# Side-chain replacements in a nanobody against a head-to-tail stopper

The target was a head-to-tail stopper, a type of protein found where a bacteriophage's head joins its tail.

Target sequence: MPLNISDYQTVIPTRVVDEANNTRAPLPPIDVVAFLDEPQVLLDSQGKRFVQTGILRVRRGSDLKAGDEVLLPEGIFGVVGAPTGNRNHCMTGADFGWARYKIRRGG

Starting nanobody: QVQLVESGGALVQPGGSLRLSCAASGFTSPIYLTRWYRQAPGKEREWVAGMSSGNGLTSYEDSVKGRFTISRDDARNTVYLQMNSLKPEDTAVYYCNVISDREYWGQGTQVTVSS

This is the structural model for those sequences.
Amino acid sequence: MPLNISDYQTVIPTRVVDEANNTRAPLPPIDVVAFLDEPQVLLDSQGKRFVQTGILRVRRGSDLKAGDEVLLPEGIFGVVGAPTGNRNHCMTGADFGWARYKIRRGG
Amino acid sequence: QVQLVESGGALVQPGGSLRLSCAASGFTSPIYLTRWYRQAPGKEREWVAGMSSGNGLTSYEDSVKGRFTISRDDARNTVYLQMNSLKPEDTAVYYCNVISDREYWGQGTQVTVSS
């Protein structure tokens, strides 16, 4: 089981809305489940830092897109790319309302 | 007119503690997120800590976890960053950041940790 799979949490995503000043605005709150990979350690000329990727599972119809940020207990994550898995698996109808977004913090 | 005013930055010896304050005024929309960032000389601004107003979630950058604590006093509309066990690498200008109707930044307060 991925870490942090056991509970839904409510997050408030933010999006850049003023590119001249790189200013963000909040999006409507969403309920999510985060499936996070183990953090990876990167060493560079500035020292040691951590990168962590994962999947954010969100109810279908959410307005997330690349560049949006969410605050999770593990840190501030950015949304990477378009959503995937907007189609439900045919095994249960309970999942047909969910989409998956790749997320990343660090690096 | 929205204002964020940081205070509490100082010169302190390694191992010391400081409490930063960020007084928020002029907001007509709810405050959804409150965050602290810092920028050391020659480095990019980096996120340090954040707090969500909804569920009370707090989150911290790995290098400060266990040493720094973000908190809020709703009656005073003020956000705090308690910094313990300070290290020279914590030397930076610390910025308050608030997400309400949009993102707002304070002017910054200087923290210097030097032996």

The target's site included strand residues T10, T14, N22 to P26, F50, L71, L72, G75, I76 and R105, and loop residues I12, P73 and E74. Every structure and binding outcome here was computed, and none was measured.

All replacements were in the nanobody, numbered sequentially rather than by an antibody scheme. Each variant was built on and compared with the best design so far, called the working design.

## E103D

E103, in CDR3, packed against target R24 and hydrogen-bonded to its backbone. Shortening it to aspartate was expected to weaken the complex greatly. No reliable docking emerged, so the cause remained unclear.

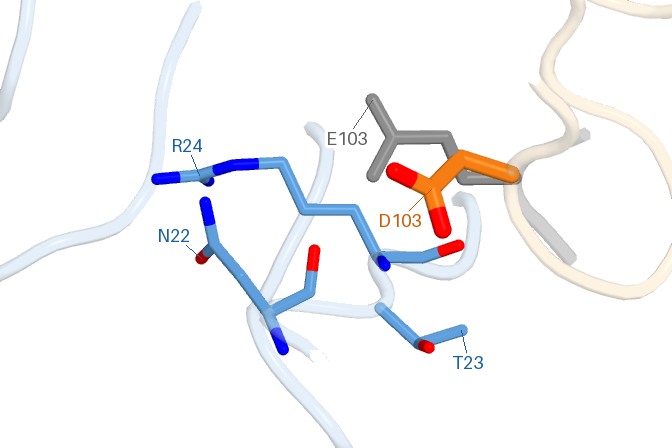
E103D beside target N22, T23 and R24, with the old side chain gray, the new one orange and target residues blue. These views use one predicted model apiece and draw its polar contacts as dashes; the text follows the consensus of the predictions, so the two can differ.

## S100R

S100, in CDR3, only grazed target P26. In silico, the S100R variant's affinity declined. Its placement was uncertain, and serine's scant contact offered no explanation.

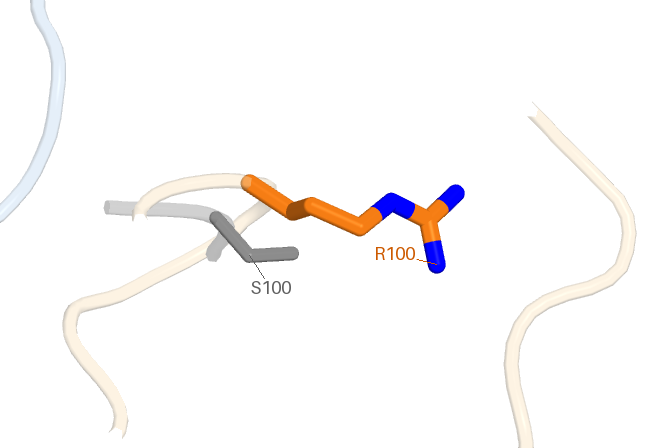
S100R, with no target residue near enough to draw.

## Y32L

Y32, in CDR1, lay against target I12 and P26. Benchmarked against the working design, Y32L ranked higher for predicted binding and was carried forward. Leucine kept both partners, suggesting that a compact aliphatic group suited this nonpolar patch better than a ring with a hydroxyl.

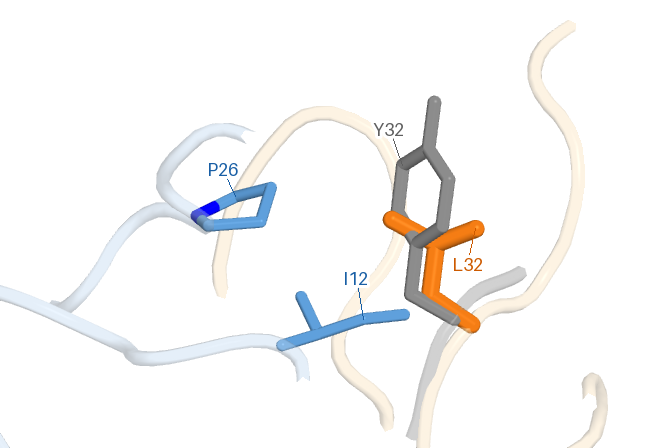
Y32L with target I12 and P26.

## L57Y

L57, in CDR2, packed against target L71, L72 and P73. L57Y was expected to weaken the complex. Tyrosine retained P73 and reached target Q9, packing and hydrogen-bonding there, but lost both leucines. The new bond apparently did not repay that hydrophobic loss.

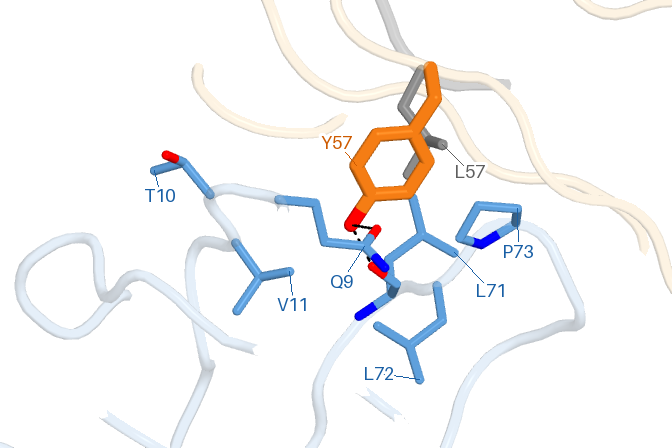
L57Y with target Q9, L71, L72 and P73.

## R35L

R35, in CDR1, formed a salt bridge with target E69 and packed against I76. With leucine there, computed affinity improved, and R35L joined the working design.

Leucine barely reached target R24 and L71, but the nanobody's Y37 and N97 gained hydrogen bonds to R24, and its E103 gained packing on T23. Removing a long, positive side chain may have let the target's own arginine settle into the interface.

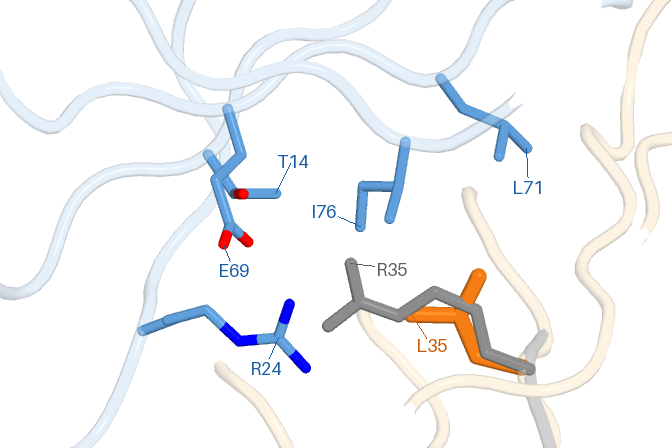
R35L with target R24, E69, L71 and I76.

## I99G

I99, in CDR3, rested on target T14 and P26. I99G ranked far lower for predicted binding, with no dependable model of the complex. Glycine probably removed important packing and may also have loosened the loop.

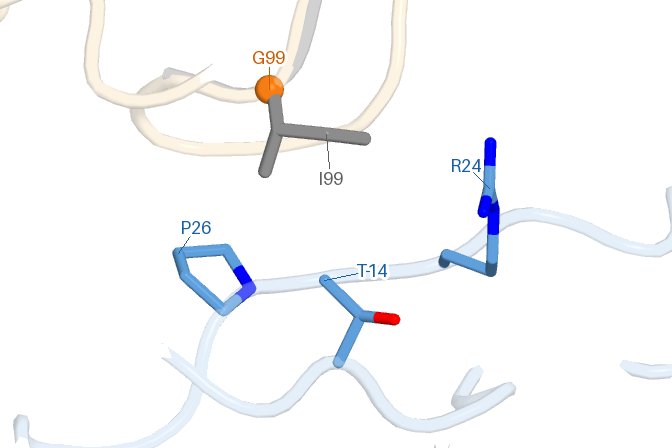
I99G superimposed on the working design's pose, near target T14, R24 and P26.

## L35R/R102G

L35 lightly touched target R24 and L71, while R102, in CDR3, skimmed T23 through P26. The pair was expected to weaken the complex sharply, and its docking was unresolved. Arginine at 35 had already ranked below leucine but had allowed docking, so glycine probably added harm, perhaps through flexibility.

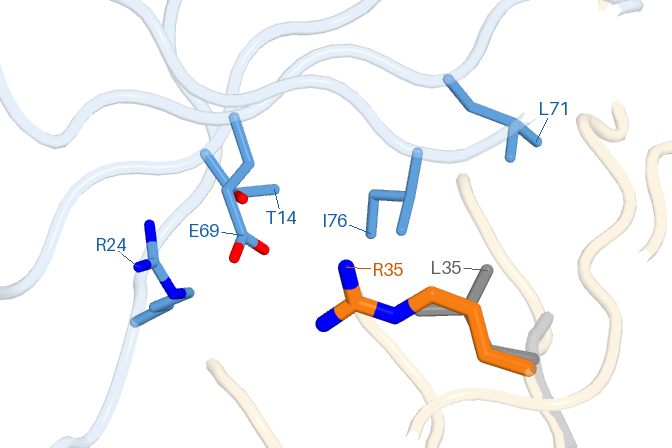
L35R, from L35R/R102G, with target R24, E69, L71 and I76.

## S59I

S59, in CDR2, packed against target L71 and P73 and hydrogen-bonded to the backbone of L72, P73 and G75. In silico, affinity fell steeply with S59I, and no trustworthy pose was found. Isoleucine lacks a hydroxyl and was probably too bulky for this turn.

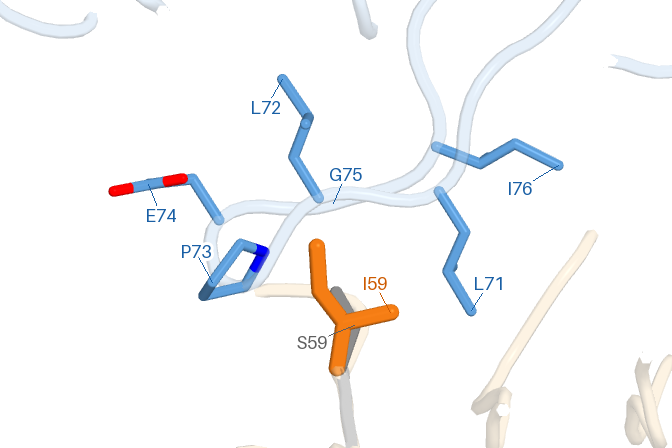
S59I superimposed on the working design's pose, beside target L71 through I76.

## R102L

R102 had only glancing contact with target T23 through P26. R102L ranked about equally for predicted binding and was not adopted. Leucine packed against T23 and A25, suggesting that this position did not need a charge.

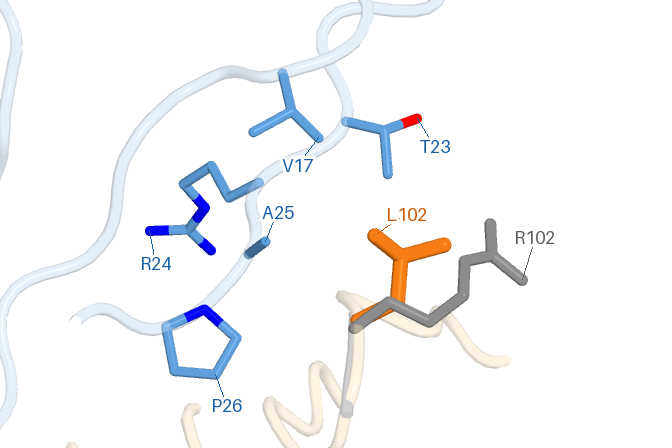
R102L with target T23, R24, A25 and P26.

## E103D with L32 and L35 present

E103 now packed against target T23 and R24 and held R24 through backbone hydrogen bonds and a salt bridge. This time aspartate was expected to leave binding about unchanged, and glutamate stayed.

D103 preserved all those interactions. The added bonds around R24 may have made a shorter acid tolerable, a reminder that a replacement's effect can depend on its background.

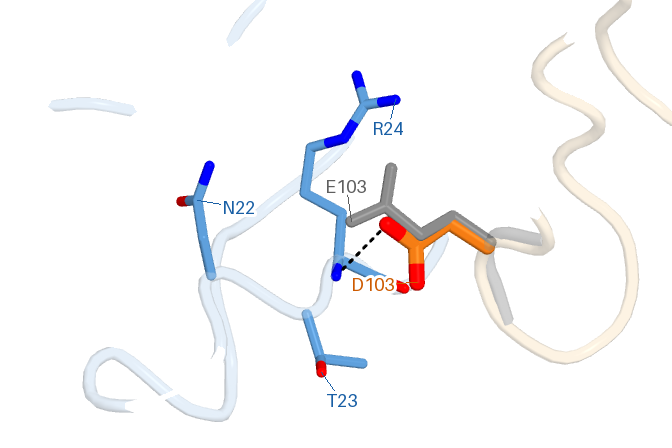
E103D in the later background, with target N22, T23 and R24.

## L57Y/S59T

L57 by now packed only against target P73, while S59 still bonded to the backbone around it. The double variant's computed affinity dropped far below the working design's, and it could not be placed reliably. Tyrosine had already cost something alone. Threonine's extra methyl may have crowded the turn, but its effect was not isolated.

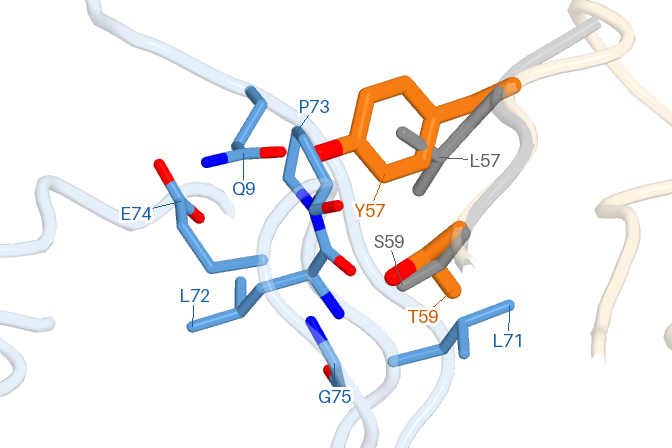
L57Y/S59T superimposed on the working design's pose, near target Q9 and L71 through G75.

## E103P

E103 gripped target R24 through both backbone and side chain. E103P ranked lower for predicted binding.

Proline packed against T23, R24 and A25 but, lacking both an amide hydrogen and a charge, kept none of the polar links. The nanobody's Y37 and N97 also released R24, and its L32 left P26. New contacts from nanobody L33 to target I12, and from nanobody K65 to the target's E74 backbone, apparently did not compensate.

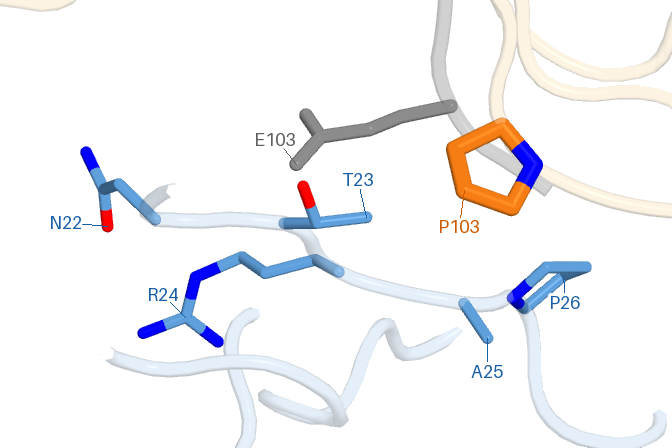
E103P with target N22 through P26.

## L35Y/R102I

L35 made only light contact with target R24 and L71, as did R102 with T23 through P26. Together the replacements were expected to strengthen the complex, and both entered the working design.

Y35 packed against R24, L71 and I76, and I102 against T23. Elsewhere, nanobody L33 met target I12, I99 met R24, and N55 bonded to the T10 backbone. The ring plausibly filled space that leucine had left, although neither replacement was tested alone.

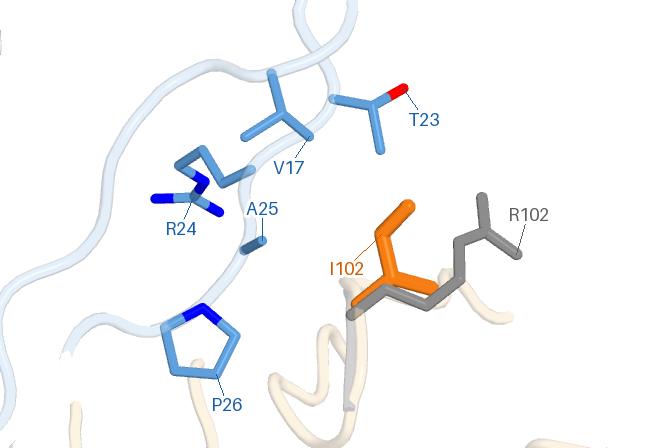
R102I, from L35Y/R102I, with target V17 and T23 through P26.

## E103K

E103 still held its salt bridge and backbone bonds to target R24. In silico, lysine reduced affinity drastically and left the docking uncertain. Facing an arginine, the reversed charge probably turned attraction into repulsion.

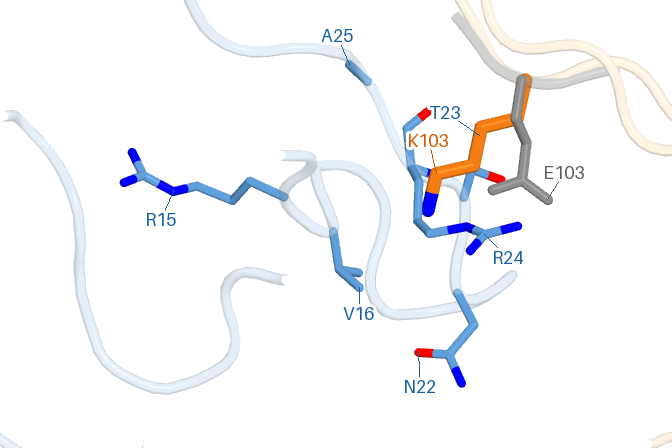
E103K superimposed on the working design's pose, near target N22, T23, R24 and A25.

## Y35E/I99T

Y35 packed against target R24, L71 and I76, and I99 against T14, R24 and P26. Y35E/I99T ranked far lower for predicted binding, without a convincing pose. Both replacements put smaller, more polar groups into packing positions, but their effects could not be separated.

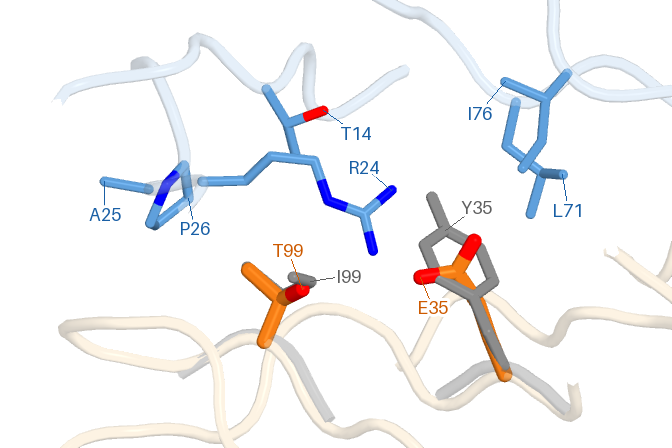
Y35E/I99T superimposed on the working design's pose, with target T14, R24, P26, L71 and I76.

## S59E

S59 remained hydrogen-bonded to the backbone of target L72, P73 and G75. S59E was expected to weaken the complex greatly.

Glutamate packed against L71, L72 and P73 but lost those bonds, probably because a carboxylate cannot donate hydrogen bonds to backbone carbonyls. Relief of a like-charge approach between nanobody K65 and target R105 was apparently not enough to offset this.

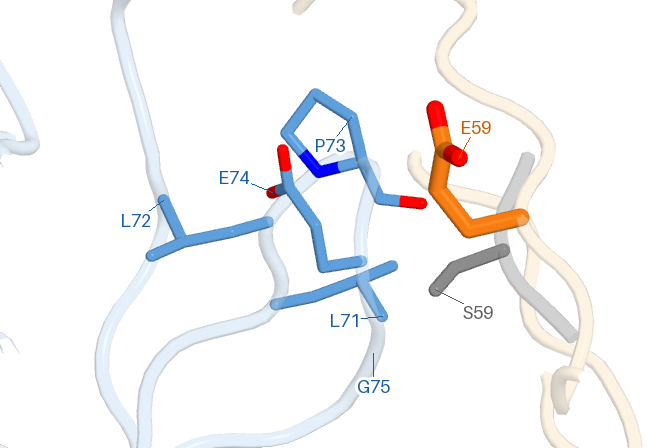
S59E with target L71 through G75.

## The final design and what this target wants

The best design carried Y32L/R35Y/R102I relative to the start. It ranked far higher for predicted binding, with a confidently modelled interface.

Final sequence: QVQLVESGGALVQPGGSLRLSCAASGFTSPILLTYWYRQAPGKEREWVAGMSSGNGLTSYEDSVKGRFTISRDDARNTVYLQMNSLKPEDTAVYYCNVISDIEYWGQGTQVTVSS

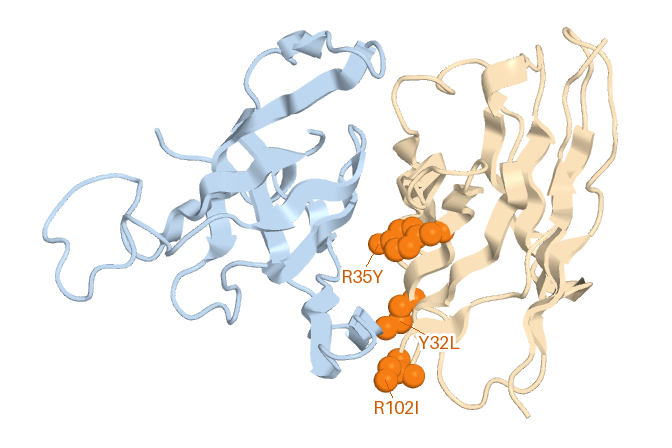
The final complex, with the target pale blue, the nanobody pale orange and the changed side chains as orange spheres.

The predictions favored a nanobody that surrounded target R24, with an acid at 103, hydrogen bonds from Y37 and N97, and packing from Y35 and I99. Glutamate was the safer acid, since aspartate was tolerated in only one background. At the target's L71 to G75 turn, they favored a small hydrogen-bond donor, serine, at 59, alongside leucine at 57.

Nonpolar surfaces suited the remaining packing: leucine at 32 against target I12 and P26, isoleucine at 99 against T14 and P26, and an uncharged residue at 35 by L71 and I76. Position 102 accepted arginine, leucine or isoleucine. Framework W47 packed against target G75 and I76, and D62 paired with R105, though neither was varied.

The predictions argued against positive charge at 35, 100 or 103, proline at 103, glycine at 99 and probably 102, tyrosine at 57, and anything larger than serine at 59.